Client: The target is a non-heme iron oxygenase ferredoxin subunit from Alphaproteobacteria: MQNNEWVNFCALDDIPEEGMHHIEMGEKWIVVYRLDDAVYATDNICPHAFALLSDGWLEDGVIECPLHGALFDVKNGAVLRGPADCAIRTYPVKIEQGRVFVDMAVQSA

The starting nanobody, numbered sequentially along its chain, is: EVQLVESGGGLVQAGGSLRLSCVASGITLSTRMIAWYRQPPGNERDWVATIWLDRTKYADSVKGRFTVSRDNAKNTLYLQMNSLEPEDTATYYCWDIQLKIWGQGTLVTVSS

Predicted starting complex, target first:
């Protein structure tokens, strides 16, 4: 059974190399990260304190929350350093004809 | 023009209570991620609490003592502060996280 909600999120060129792009769609606040030829997507809200991850610092596939310095792996959402104690949600991404699509129906913890 | 205006600050004795208000114009608060921050005299602004939709999060130093609530009809955010301590002395600000807009602040002084 296919249960997808692919959203045309942005152009690939809208995302700087080793950078981020974010969009807020109602309650779904999503950030995408560009790492070489790949794009990853997570919730834009740090689970510890409701800070925006897109305001933080991305380095080598690790996003640092700007409020208390929690670190997350952008590829799988895993916590690498507290104070956060749970993974951030990730979303499947595909790139078609220079556009980045994010599947916003999928949830992962 | 978007504005956030804090009020309700004042002098209160340790152990007392105070309720701060943040009134918004130019935006509808119910759809915003809004935070309370405080700046103790001579110090940096410290995060206090954030509300988004029906969810709230609090700094450890205020957990159990402070409560954020919202009155959508008045487009107003509240910070209820109980069991106040001298360390709570600060200017309190509300902050729209997305627009990066601060209010002017309201001073709370807690005397021992």
């Amino acid at each position: 059974m296919q249960n997808n909600e692919w959203v045309n999120f942005c152009a690939l060129d809208d995302i700087p190399e080793e950078g981020m792009h974010h969009i807020e769609m109602g309650e779904k606040w999503i950030v995408v990260y560009r790492l070489d030829d790949a794009v990853y997507a997570t919730d834009n809200i740090c689970p510890h304190a409701f800070a925006l991850l897109s305001d933080g610092w991305l380095e080598d596939g690790v996003i640092e929350c700007p409020l208390h310095g929690a670190l997350f792996d952008v590829k799988n959402g895993a916590v690498l350093r507290g104070p956060a104690d749970c993974a951030i949600r990730t979303y499947p991404v595909k790139i078609e004809q220079g556009r980045v699509f994010v599947d916003m129906a999928v949830q992962s913890a | 023009e978007v504005q956030l205006v804090e009020s309700g600050g004042g002098l209160v004795q340790a152990g007392g209570s105070l309720r701060l208000s943040c009134v918004a114009s130019g935006i509808t608060l119910s759809t915003r991620m809004i935070a309370w921050y405080r700046q103790p005299p001579g110090n940096e602004r410290d995060w206090v609490a954030t509300i988004w939709l029906d969810r709230t999060k609090y700094a450890d130093s205020v957990k159990g003592r402070f409560t954020v609530s919202r009155d959508n009809a008045k487009n107003t955010l509240y910070l209820q502060m109980n069991s106040l301590e001298p360390e709570d002395t600060a200017t309190y600000y509300c902050w729209d996280i997305q627009l990066k807009i601060w209010g002017q602040g309201t001073l709370v002084t807690v005397s021992s």

Consultant: Every structure and outcome here is computed rather than measured.

Client: Summarise the binding consequence of L53→F.

Consultant: Predicted binding is essentially unaltered. Leucine and phenylalanine at this CDR2 position both rest against the target's E27, so the ring finds no new partner. We keep the starting sequence as the working design.

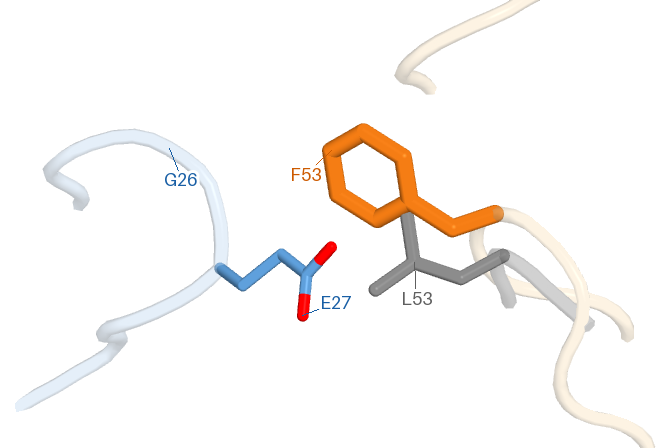
L53→F near the target's G26 and E27, with the old side chain gray, the new one orange and target residues blue. These views use one predicted model apiece and draw its polar contacts as dashes; the description keeps to bonds found in a majority of the models.

Client: Tell me whether M33→F + T50→L + I97→F + Q98→F affects binding.

Consultant: It seems to: predicted binding weakens sharply. Originally, M33 in CDR1 and T50 in CDR2 meet the target's F50, while in CDR3, I97 touches its L52 and Q98 hydrogen-bonds to its E24. The mutant has no reliable placement. Bulkier side chains may crowd the interface, but no single mutation can be blamed.

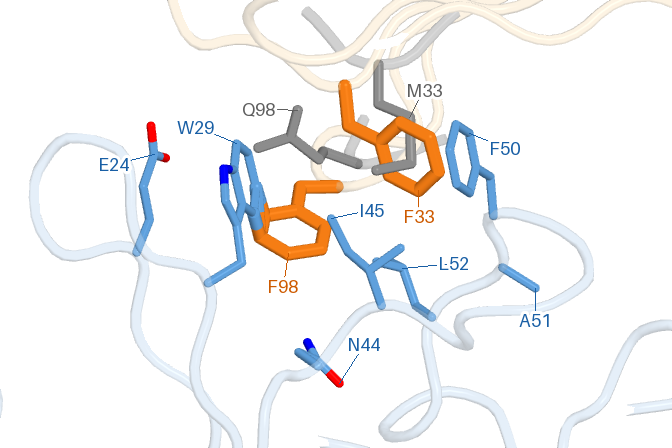
M33→F and Q98→F near the target's E24, W29, I45, F50 and L52.

Client: Give me a call on T56→L: keep, cut, or indifferent?

Consultant: Indifferent; modelled binding is flat. This CDR2 position only grazes the target's F50 with either residue, so extra hydrophobic surface probably has little to cover. T56 stays.

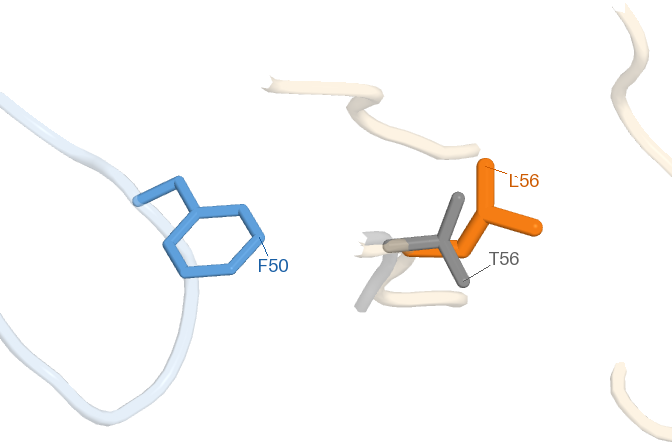
T56→L beside the target's F50.

Client: Would W52→F make the binder better?

Consultant: Probably not; the prediction looks worse. W52 in CDR2 lies against the target's E27, W29 and I45. The smaller ring may fill that space less well in this design, though the mutant's position is too uncertain to tell.

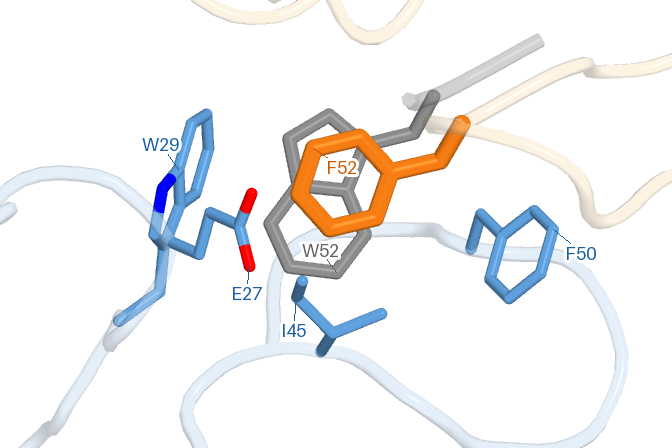
W52→F among the target's E27, W29, I45 and F50.

Client: Is T56→Q likely to hurt the interaction?

Consultant: No, the predicted interaction stays about the same. Glutamine skims the target's F50 just as threonine and leucine do, suggesting a tolerant position at the rim.

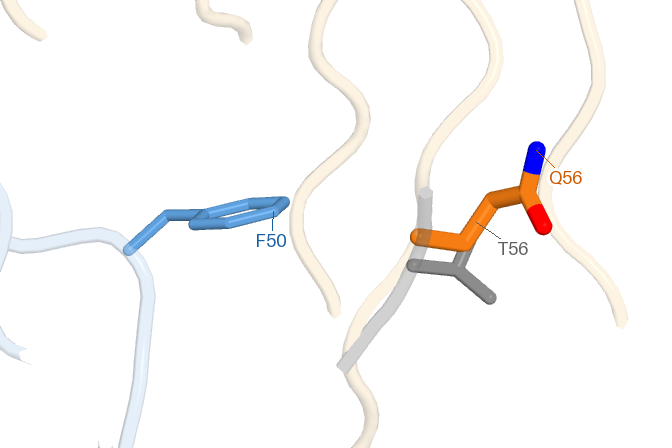
T56→Q next to the target's F50.

Client: Summarise what T50→V does to binding.

Consultant: Reduced binding is predicted. The binder's T50 sits against the target's F50, and valine leaves no dependable bound model. It is nearly the same size but swaps a hydroxyl for a methyl, so that polar group may matter, although it shows no hydrogen bond to the target.

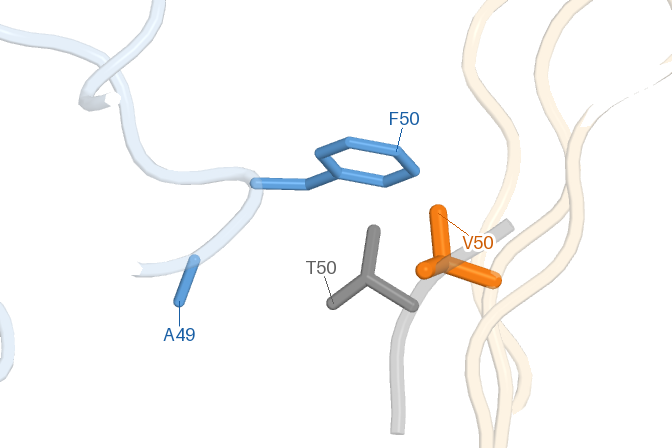
T50→V near the target's A49 and F50.

Client: Does K100→I affect how the binder binds?

Consultant: It seems to: modelled binding falls steeply. K100 in CDR3 forms a salt bridge with D55 on a target helix. Isoleucine cannot pair with that charge, which plausibly explains why the mutant finds no convincing placement.

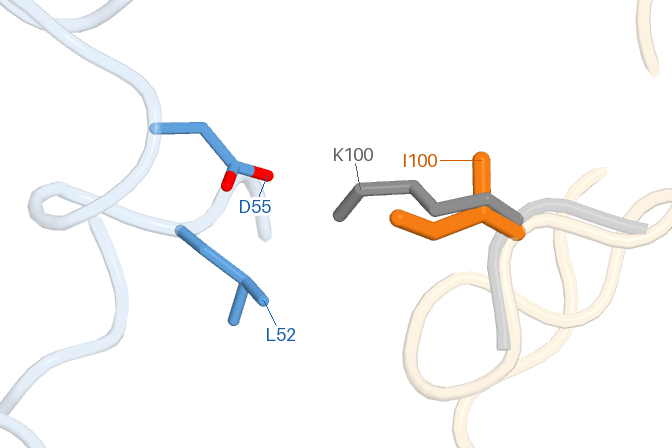
K100→I laid onto the earlier design's pose, with the target's L52 and D55.

Client: Keep, cut, or indifferent on K57→H?

Consultant: Cut; predicted binding worsens. K57 in CDR2 hydrogen-bonds to the backbone of the target's P47 and runs along its H48, A49 and F50. The shorter, stiffer histidine probably cannot do both, though its contacts are unresolved.

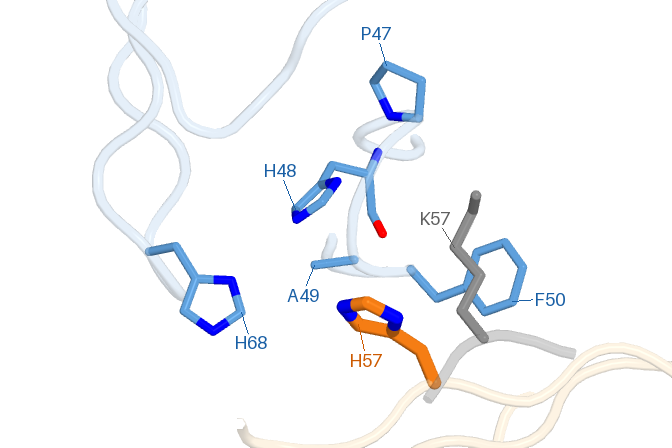
K57→H by the target's P47, H48, A49, F50 and H68.

Client: Would T50→I improve the binder?

Consultant: Probably not; it is predicted to be far worse. The model no longer settles on a bound arrangement. Isoleucine loses the hydroxyl, as valine does, and adds bulk, so space against the target's F50 may be tight too.

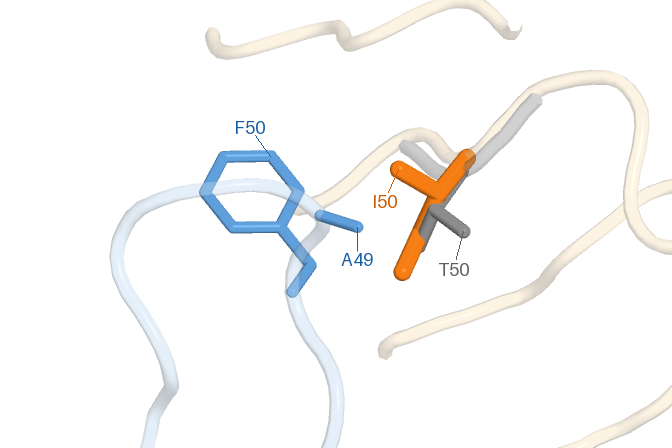
T50→I superimposed on the earlier design's pose, near the target's A49 and F50.

Client: Is M33→L + W52→F + T56→L + I97→V likely to hurt?

Consultant: No, it is predicted to help, and this mutant becomes the working design. L33 retains methionine's contacts with the target's W29, I45 and F50 and adds its L52. The binder's F52 keeps W29 and I45 but trades E27 for F50. V97 still meets the target's L52, Q98 now reaches it too, and L56 remains peripheral.

These side chains may fit the hydrophobic patch better as a set. W52→F alone looks worse, so its effect seems to depend on its neighbours, and no one mutation gets the credit.

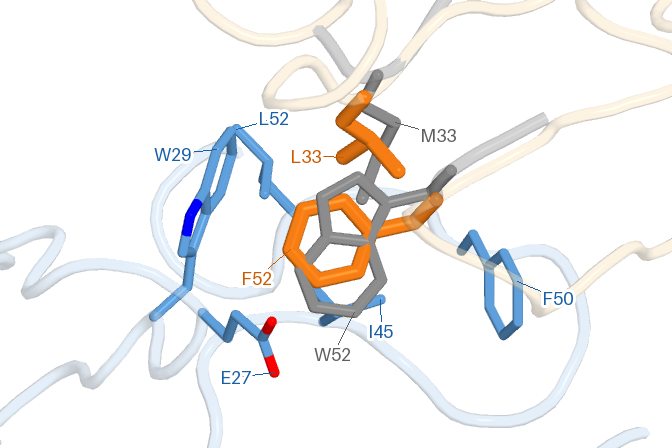
M33→L and W52→F against the target's E27, W29, I45, F50 and L52.

Client: Summarise the effect of L33→M + L56→T + K57→E + K100→R.

Consultant: Greatly reduced predicted binding, with no trustworthy bound model. Two mutations restore starting residues. Glutamate cannot donate K57's hydrogen bond to the target's P47, and arginine keeps K100's charge but may meet the target's D55 differently. Their effects cannot be separated.

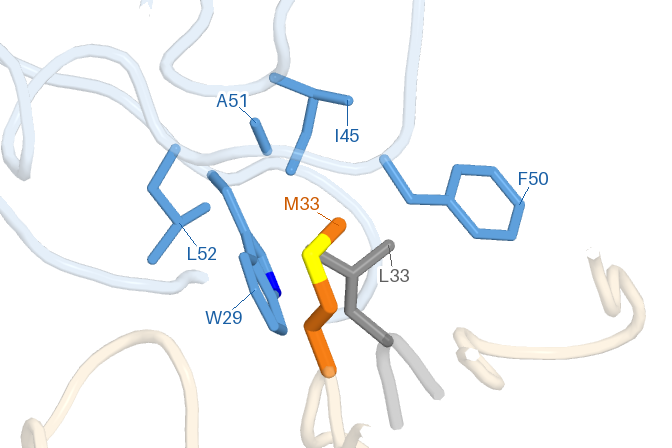
L33→M near the target's W29, I45, F50, A51 and L52.

Client: Tell me whether F52→Y changes binding.

Consultant: It seems to: predicted binding drops a long way. Tyrosine preserves the packing on the target's W29, I45 and F50, and adds hydrogen bonds to W29 and the E27 backbone. Those contacts don't explain the loss. Perhaps burying the hydroxyl costs more than the bonds repay.

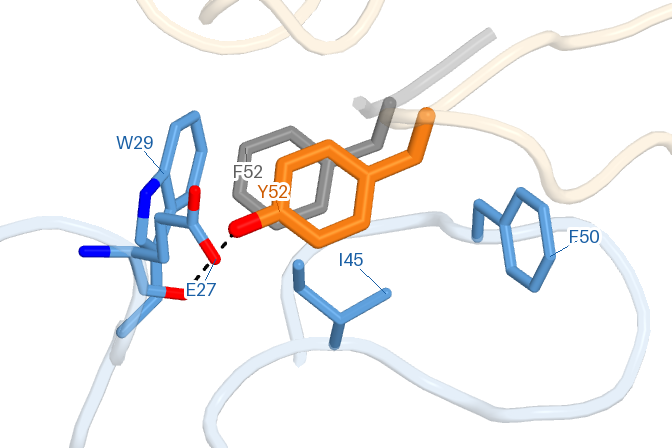
F52→Y among the target's E27, W29, I45 and F50.

Client: What's your call on L53→F in the current working design?

Consultant: Keep; predicted binding improves, making this the new working design. Leucine touches only the target's E27, whereas phenylalanine also covers G26, and the binder's F52 gains contact with E27. A flat ring can lie close to glycine, which has no side chain in the way. The same mutation is neutral in the starting design, so the intervening changes may position it better.

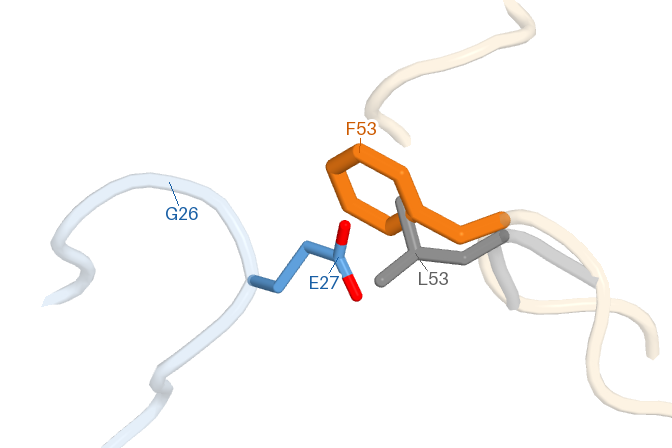
L53→F beside the target's G26 and E27.

Client: Would F53→R make the binder better?

Consultant: Probably not; the prediction is much worse. Arginine forms a salt bridge with the target's E27 but gives up G26. Elsewhere, the binder's Y37 picks up the target's L67, and Q98 loses the target's L52. That suggests a shifted interface, for which a charge pair may be poor compensation.

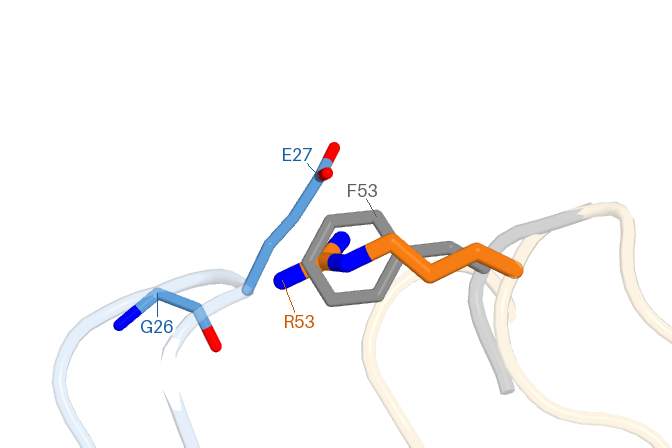
F53→R near the target's G26 and E27.

Client: Is R32→V + L56→M + V97→F + Q98→I likely to harm the interaction?

Consultant: Yes, it is predicted to hurt badly. V32 in CDR1 presses on the target's W29, which arginine only brushes, F97 adds the target's A51, and M56 stays marginal. I98 keeps W29 but loses the target's L52 and the hydrogen bond to E24. The binder's F53 gains W29, while L33 loses I45 and F52 loses E27. New hydrophobic contacts may be displacing better ones, but the cause isn't isolated.

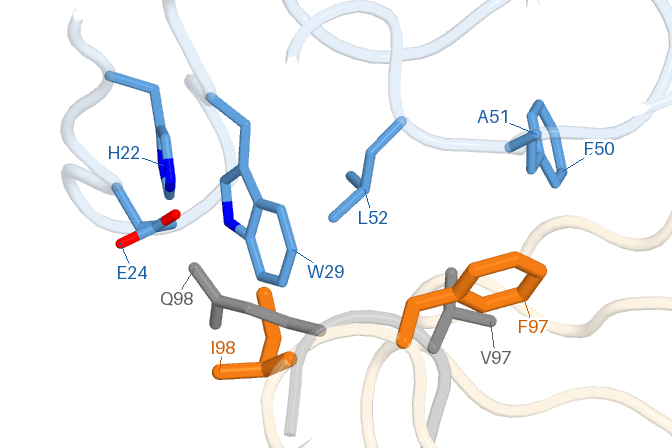
Q98→I and V97→F near the target's H22, E24, W29, F50, A51 and L52.

Client: Summarise the consequence of T50→S + F52→Y + F53→M + Q98→G.

Consultant: Much weaker predicted binding. The binder's S50 and Y52 hydrogen-bond to the target backbone at A49 and E27 respectively, and R32 gains a salt bridge with E24. However, M53 loses the target's G26, L33 loses its L52, and G98 cannot keep glutamine's bond to E24. F52→Y is damaging alone and may contribute, but again extra polar contacts accompany a poorer prediction.

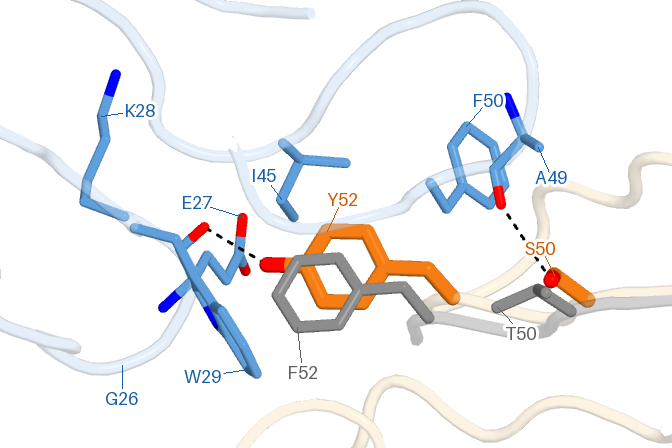
F52→Y and T50→S near the target's E27, W29, I45, A49 and F50.

Client: Which design comes out best overall?

Consultant: The one carrying M33→L + W52→F + L53→F + T56→L + I97→V. It is predicted to bind far better than the start, with moderate confidence in the modelled interface: EVQLVESGGGLVQAGGSLRLSCVASGITLSTRLIAWYRQPPGNERDWVATIFFDRLKYADSVKGRFTVSRDNAKNTLYLQMNSLEPEDTATYYCWDVQLKIWGQGTLVTVSS

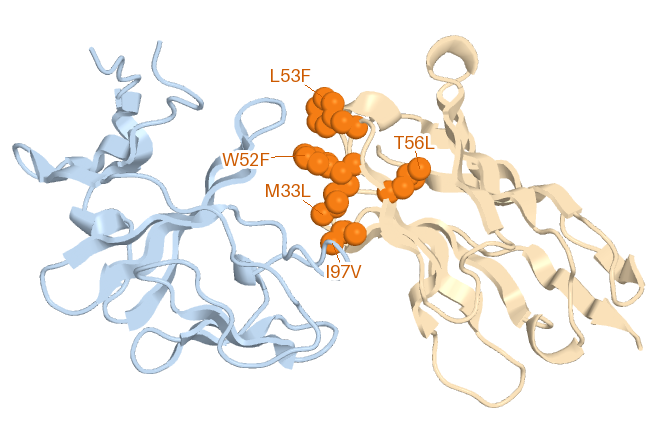
The final complex, with the target pale blue, the binder pale orange and side chains that differ from the start as orange spheres.

Client: What does this target want from a binder?

Consultant: The predictions favor closely fitted hydrophobic side chains over the target's W29, I45, F50 and L52. The binder's L33, F52 and V97 supply these as a set, and with them in place, F53 usefully covers the target's G26 and E27.

Around that patch, they favor T50 against the target's F50, K57 bonding to its P47 backbone, K100 pairing with its D55, and Q98 bonding to its E24, though Q98 is never changed alone. Framework W47 contacts the target's A49, L67 and H68, and R55 in CDR2 its F50, but neither is varied. Binder position 56 appears tolerant.

They disfavor valine or isoleucine at binder position 50, tyrosine at 52, arginine at 53, histidine at 57 and isoleucine at 100. Combinations that enlarge 97 and make 98 hydrophobic also fare poorly. In these models, an added hydrogen bond or salt bridge is no guarantee of a better design.